The binder covered a largely hydrophobic surface on a MurR/RpiR family transcriptional regulator from an unclassified Mesorhizobium. Helices formed most of this surface, with further contributions from strands and loops. All structures and binding outcomes described here were computed by a model, and none was measured experimentally.

Target sequence: MDGASLKGATARLASARRVRVHGVRQFHSLASFLTYCLGMVRSDVALLDEPRLRVAEALSQLEPGDVVIVASCAPYTRSVAEVGRVATANGQSVIAITDSRSSPLVPPAEHAFFIPHASSFTRTAWAHILSFAKRCSTSSPANWAIRR

Starting 72-residue minibinder: DAVVRLIYRLVIEAAKELEKKSGSSGANRRIYASIKRLRRFFSDIFEELKFSRRHDFFRRKSGFFFRFRDDD

This is the structural model for those sequences.
């Protein structure tokens, strides 16, 4: 893991006005888990595509100081790559979690982190982790978890 | 495994950064408590993953959650 990218990304996450996380399919699970974990230590962390909010509308509501985290690995989801490009064009800081330096998520990202291809994370382990995290957060919008 | 470790590193280091930026003792104390919770939470997850690989056990829910208040 690149130490300079870790420092830069964590500084952005700590100072961000709001943090929004986006991923689809199996990366929605990653995004949800990251959202939960980061919400344990700071407020105003949410999935970009909140209930009833389309991605385009969510992007239009972003402001300077917001940080967007995008996650996708090959064969990259076009809409997730576009979220990164649009957010950067609008002046938000983008952090990418992807599998290769050639990923389309990298060019718009201020910081990028690389994980082994999605196959390195088993479906059983992912399902278990998500089930565990959901029980800790309950069905509530996590008011008690996020608040504290 | 690599994904979980990355998420842990991102979140814990962000929390430490928030702790440093917090000048007030009240906000700092809340972040410190959250860091302790986070470490415990990930410690339990890593133990759960280790058990799964080593013995292919189906973990008993009560044993996995003994570090949290009952939620089952």
């Amino acid at each position: 893991m690149d130490g300079a990218s870790l420092k830069g990304a964590t500084a952005r996450l700590a100072s961000a006005r709001r943090v929004r996380v986006h991923g689809v399919r199996q990366f929605h699970s990653l995004a949800s888990f990251l959202t939960y974990c980061l919400g344990m230590v700071r407020s105003d962390v949410a999935l970009l595509d909140e209930p009833r909010l389309r991605v385009a509308e969510a992007l239009s509501q972003l402001e300077p100081g917001d940080v967007v985290i995008v996650a996708s690995c090959a064969p990259y989801t076009r809409s997730v790559a576009e979220v990164g490009r649009v957010a950067t064009a609008n002046g938000q800081s983008v952090i990418a979690i992807t599998d290769s330096r050639s990923s389309p998520l990298v060019p718009p990202a201020e910081h990028a982190f690389f994980i082994p291809h999605a196959s390195s994370f088993t479906r059983t382990a992912w399902a278990h982790i998500l089930s565990f995290a959901k029980r800790c957060s309950t069905s509530s919008p996590a008011n008690w978890a996020i608040r504290r | 495994d690599a994904v979980v470790r990355l998420i842990y590193r991102l979140v814990i280091e962000a929390a430490k950064e928030l702790e440093k930026k917090s000048g007030s003792s009240g906000a700092n104390r809340r972040i410190y408590a959250s860091i302790k919770r986070l470490r415990r939470f990930f410690s339990d997850i890593f133990e759960e993953l280790k058990f799964s690989r080593r013995h292919d056990f189906f973990r008993r829910k009560s044993g996995f959650f003994f570090r949290f208040r009952d939620d089952d």

The binder's first helix lay across target L30, F33, L34 and C37, reaching the strand residues I97, F113 and I115. Its third helix met target F33, C37, M40 and the helix running from H128 to C136. Each mutant was built on and compared with the reference, the best design up to that point. All mutations were in the binder.

## Mutant 1

In L10F+E17D+F42L, the original L10 had touched target F113, E17 target A14, and F42 target F33 and C37. Predicted binding dropped sharply, and the binder could not be placed reliably. Crowding at position 10 or loss of the ring at 42 may have contributed.

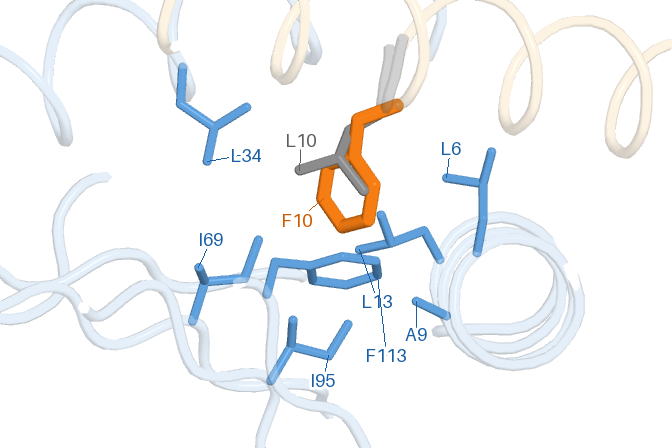
L10F near target L6, L13 and F113, with the old side chain gray, the new one orange and target residues blue. Here and below, any dashes link polar atoms that lie close in one sampled model; the text goes by what most predictions agree on, which may be fewer bonds.

## Mutant 2

E17H+F65P+D72N changed the glutamate beside target A14 and two tail residues without stable contacts. In the model, the mutant looked equivalent to the reference and was not kept. H17 touched target A11 as well as A14, suggesting that this position did not need a negative charge.

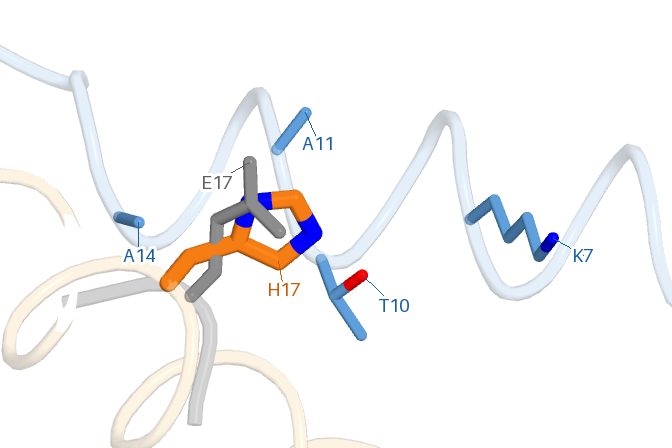
E17H beside target T10, A11 and A14.

## Mutant 3

L6G+F42L+F64H removed a leucine resting on target M1, I97 and F113, shortened the side chain facing target F33 and C37, and altered a free tail residue. This binder was predicted to fall far short of the reference. It shifted, with G6 making no lasting contact and L42 retaining only target F33. Glycine probably left a hydrophobic patch uncovered and loosened the helix, although F42L, shared with mutant 1, was also suspect.

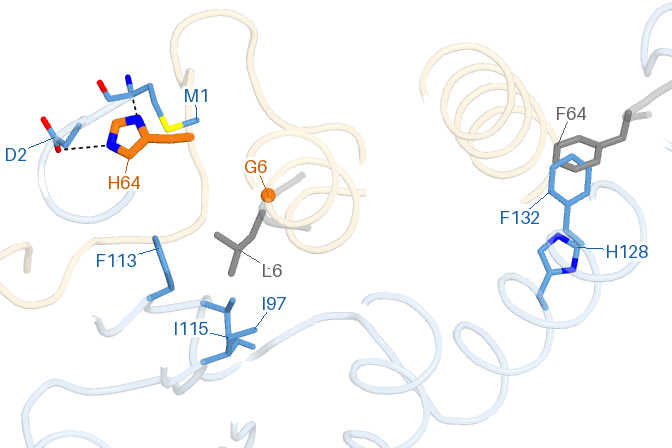
L6G and F64H, with target M1, I97, F113, H128 and F132.

## Mutant 4

Before V11F+L18V+F65Y, V11 sat against target C37 and L38, L18 reached target A14 and R42, and F65 had no steady partner. Modelled binding after these changes was greatly reduced, with no dependable pose. A phenyl ring may have been too large for the space that valine occupied.

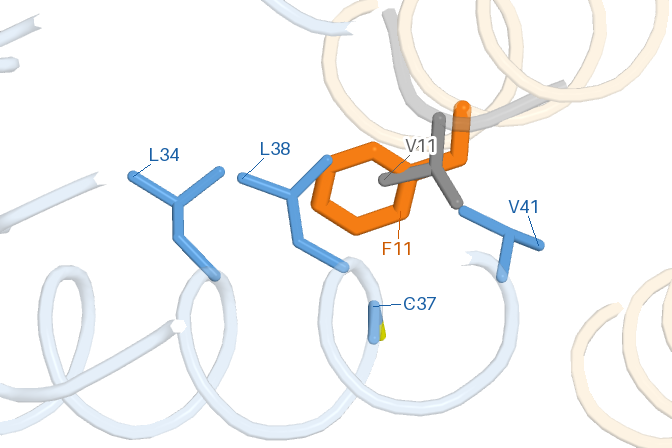
V11F facing target L34, C37, L38 and V41.

## Mutant 5

A2M+R9H+A15E replaced residues touching target P116, M1 and V41, respectively. Binding fell steeply, according to the model, and the binder's placement became uncertain. One plausible cost was setting a charged glutamate against the nonpolar target V41.

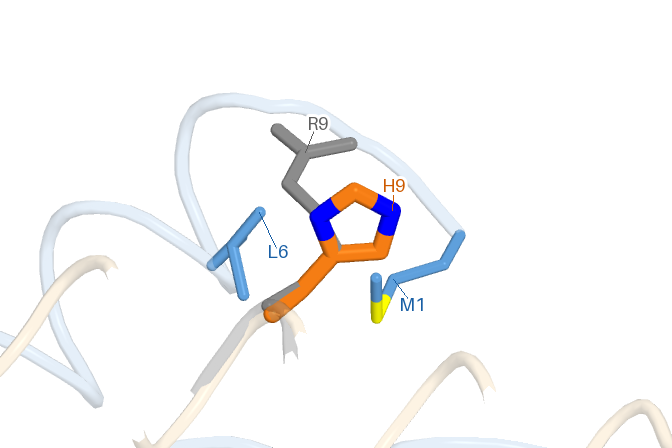
R9H near target M1 and L6.

## Mutant 6

V11L+R59F+F64L enlarged the valine on target C37 and L38 and changed two residues outside the interface. The prediction looked like a large step backward. L11 kept both partners, but the binder moved, and its I7 lost target L30 and C37. As with mutant 4, extra bulk at position 11 may have been hard to accommodate.

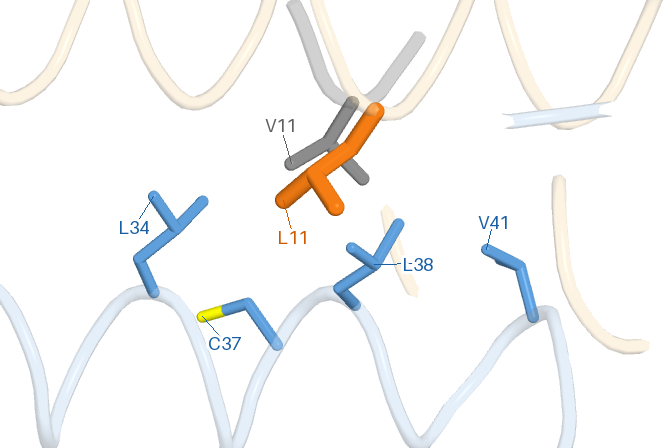
V11L against target C37 and L38.

## Mutant 7

Of the residues changed in A14K+F68M+D72M, only A14 had a stable contact, with target T10. The resulting binder was predicted to underperform the reference by a wide margin. No reliable complex emerged, but the long, charged lysine may have been ill suited to the space near target L13.

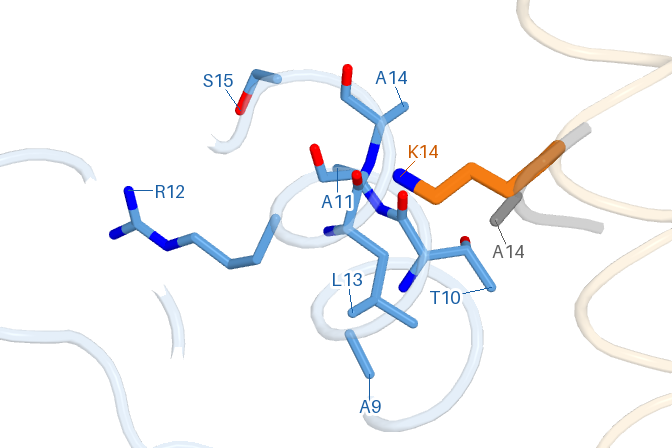
A14K laid onto the earlier design's pose, near target T10, L13 and A14.

## Mutant 8

L10A+E48S+D71L shortened the leucine on target F113 and the glutamate hydrogen-bonded to target H128, and replaced an unengaged tail residue. Computed binding afterward was much weaker. In a shifted pose, A10 only grazed target L6 and T10, S48 met target F132 instead of H128, and binder L6 lost target I97. Both shorter side chains probably lacked the reach for their former partners.

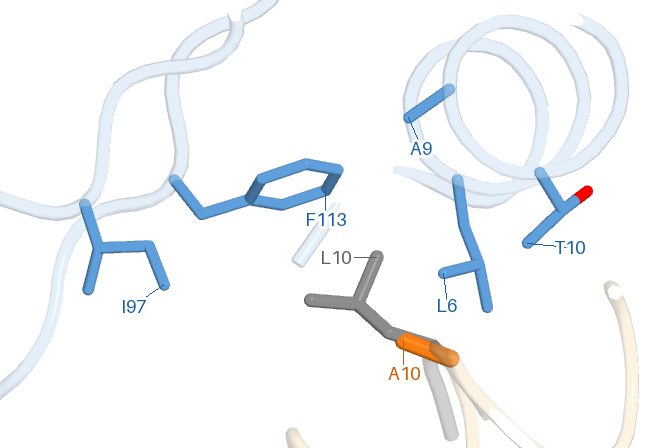
L10A among target L6, T10, I97 and F113.

## Mutant 9

R9F+R37Y+F64I replaced the arginine on target M1 and two residues without regular partners. Binding held about steady in the model, and the reference stayed. F9 added target L6 and Y37 reached target M40, while binder I7 lost target C37. The additional hydrophobic contacts brought no evident net benefit.

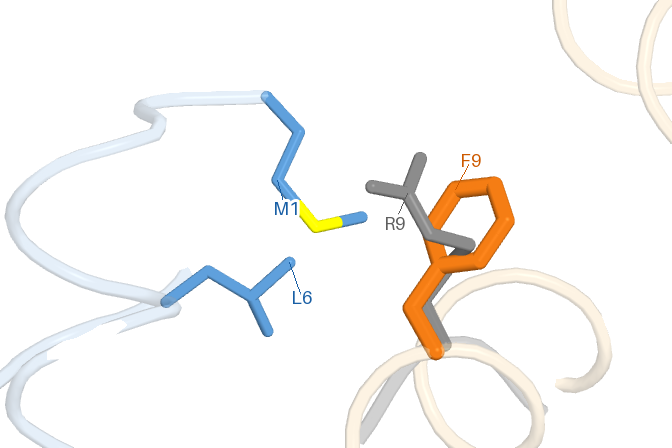
R9F beside target M1 and L6.

## Mutant 10

In R9K+R30A+S34A, R9 had touched target M1, R30 had been free, and S34 had hydrogen-bonded to the backbone of target M40. This binder roughly matched the reference in predicted binding and was not retained. K9 lay on target M1 and L6, and A34 on target V41. The serine's hydrogen bond thus appeared replaceable.

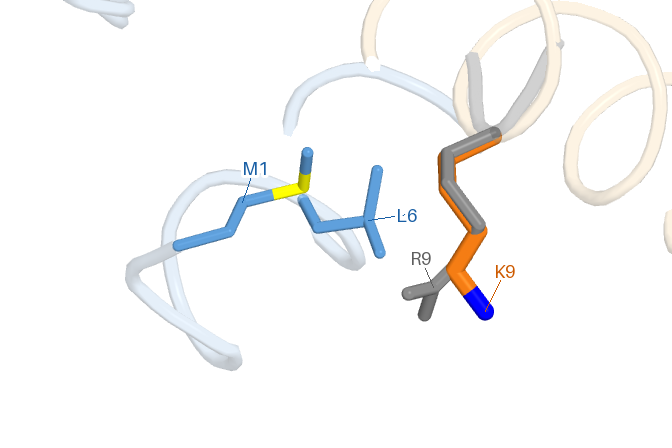
R9K next to target M1 and L6.

## Mutant 11

V3G+A14V+S52L changed a valine on target L30, I115 and F121, an alanine on target T10, and a serine with no stable partner. In the model, the mutant looked like an improvement, and it became the reference with all three mutations.

V14 contacted target T10, L13, A14 and L38, and L52 extended the third helix's coverage of target H128 and I129. G3 only brushed target L30 and I115. The binder settled differently, bringing its V4 onto target F33 and W126 while its L18 lost target R42. Added nonpolar packing at 14 and 52 plausibly outweighed the losses, though no mutation was tested alone.

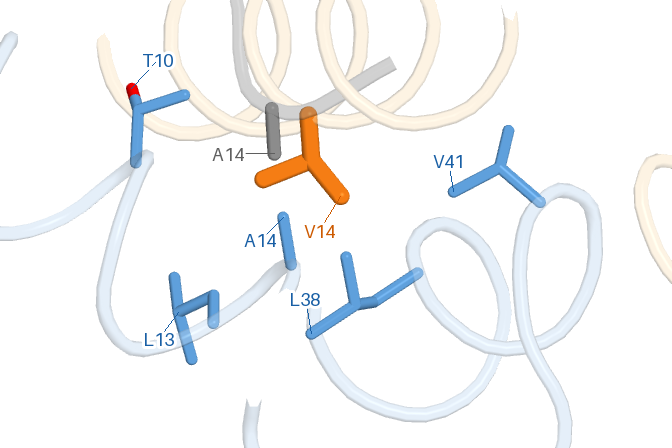
A14V among target T10, L13, A14 and L38.

## Mutant 12

Before L6I+I31R+F42E, binder L6 covered target M1, I97 and F113, I31 was unengaged, and F42 lay on target F33 and C37. Predicted binding after the changes was far below the new reference. The pose moved, I6 lost target I97, and E42 left the interface, although R31 hydrogen-bonded to the backbone of target V41. A carboxylate was probably a poor substitute for the ring on that nonpolar patch.

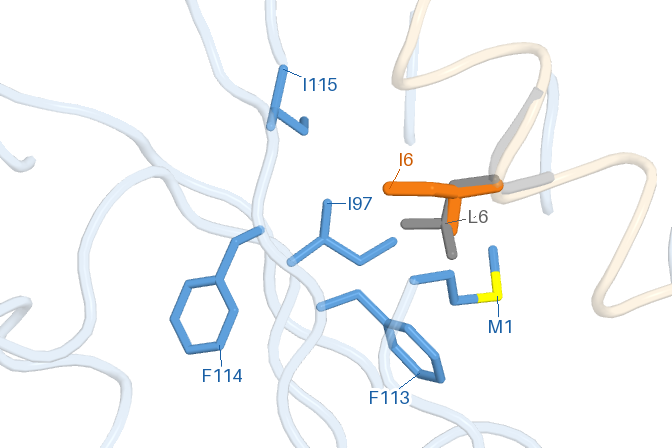
L6I near target M1, I97 and F113.

## Mutant 13

V11I+R37L+E48T altered the valine now touching target C37, L38 and V41, the arginine now on target W144, and the glutamate bonded to target H128. Binding dropped heavily, per the model. In a displaced pose, I11 added target L34, L37 moved to target M40, and T48 scarcely reached target H128. The lost hydrogen bond and another enlargement at 11 were both plausible causes.

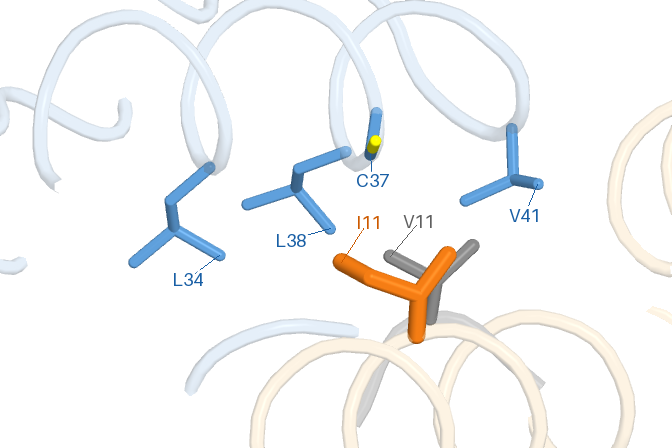
V11I facing target L34, C37, L38 and V41.

## Mutant 14

R40N+I45D+E48Y replaced a free arginine, the isoleucine on target F132 and A133, and the hydrogen-bond partner of target H128. The computed result looked like a major setback. The binder shifted, D45 only skimmed target H128 and R135, and Y48 touched target H128 without the bond. Placing a charge where isoleucine had packed probably contributed.

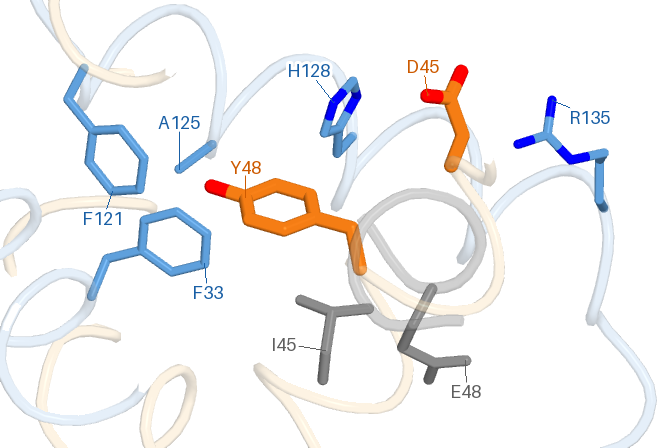
E48Y and I45D near target F33, H128 and R135, with the old binder laid onto the new pose.

## Mutant 15

In V14L+Y32H+R40V, V14 had contacted target T10, L13, A14 and L38, Y32 target V41, and R40 nothing consistently. The binder was predicted to perform about as well as the reference, which remained in place. L14 kept target L13 and A14 but exchanged the others for V41 and R42, while H32 disengaged. Position 14 apparently had room for either aliphatic side chain.

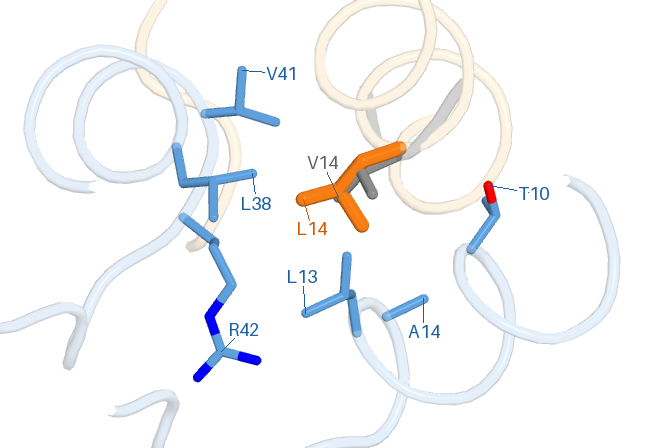
V14L among target L13, A14, V41 and R42.

## Mutant 16

K21E+F41V+F42Y changed a lysine that grazed target A14 and S15, together with two phenylalanines. F41 had spanned target C37, M40, A133, C136, S137 and W144, and F42 had covered target F33 and C37. Expected binding afterward was greatly reduced. In the altered pose, V41 kept only target A133 and S137, Y42 had no lasting contact, and E21 stayed marginal. Valine was probably too small to bridge the two target helices, and tyrosine's hydroxyl may have been costly to bury.

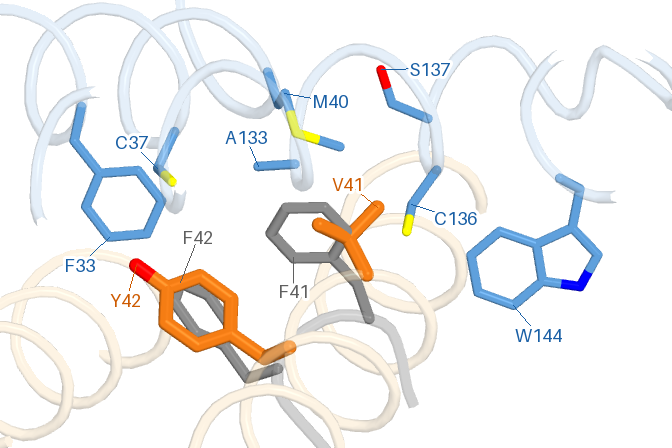
F41V and F42Y with target F33, C37, M40, A133 and W144.

## Mutant 17

D1E+E13R+F41Y replaced the bridging F41, the glutamate on target L6 and T10, and an aspartate that touched target F121 and shared a backbone hydrogen bond with target S119. Modelled binding fell sharply. As the binder shifted, E1 lost that bond and R13 kept the same partners. Y41 gained target Y36 but lost C37, A133 and W144, suggesting that the site accommodated an added hydroxyl poorly. The charge reversal at 13 may also have mattered.

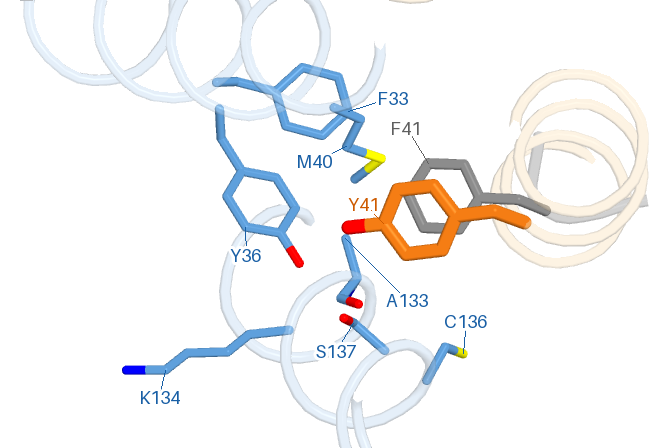
F41Y near target Y36, M40, C136 and S137.

## Mutant 18

I7T+L38V+D70P changed the isoleucine on target L30, F33, L34 and C37, the leucine on target V41, and a free tail residue. The mutant looked like a gain in predicted binding, and all three mutations were kept. T7 retained target F33, L34 and C37, while V38 made only glancing contact with target V41. The pose shifted, bringing binder R9 to target L6, Y32 to target S43 and A33 to target M40. Smaller side chains may have allowed this reseating, but their own contacts did not explain the gain.

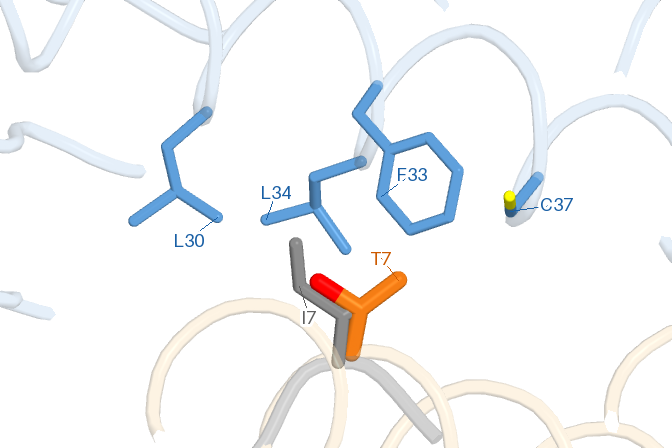
I7T against target L30, F33, L34 and C37.

## The resulting design and the target's preferences

Mutant 18 was the best design overall. It carried V3G+I7T+A14V+L38V+S52L+D70P and was predicted to bind better than the starting design, through a confidently modelled interface.

Final sequence: DAGVRLTYRLVIEVAKELEKKSGSSGANRRIYASIKRVRRFFSDIFEELKFLRRHDFFRRKSGFFFRFRPDD

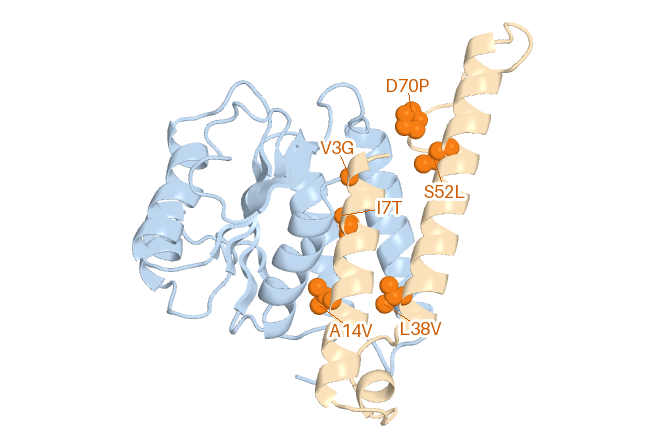
The final complex, with the target pale blue, the binder pale orange and side chains that differ from the start as orange spheres.

The predictions favored two binder helices bearing closely sized, mostly nonpolar side chains, although each positional preference was inferred from mutations made in groups. On the first helix, they favored leucines at 6 and 10 over target F113, a compact valine at 11 against target C37 and L38, and valine or leucine at 14 beside target L13. Smaller residues were acceptable at 3 and 7, and positions 9 and 17 tolerated some variety.

On the third helix, they favored phenylalanine at 41 between target M40 and C136, another at 42 over target F33 and C37, and isoleucine at 45 on target F132. Glutamate at 48 supplied the hydrogen bond to target H128, and leucine at 52 added packing on target I129.

The changes to avoid, all found in mutants with much weaker predicted binding, were charges at binder positions 14, 15, 42 or 45, extra bulk at 11, resizing or reshaping the leucines at 6 and 10, and replacement of F41, F42 or E48.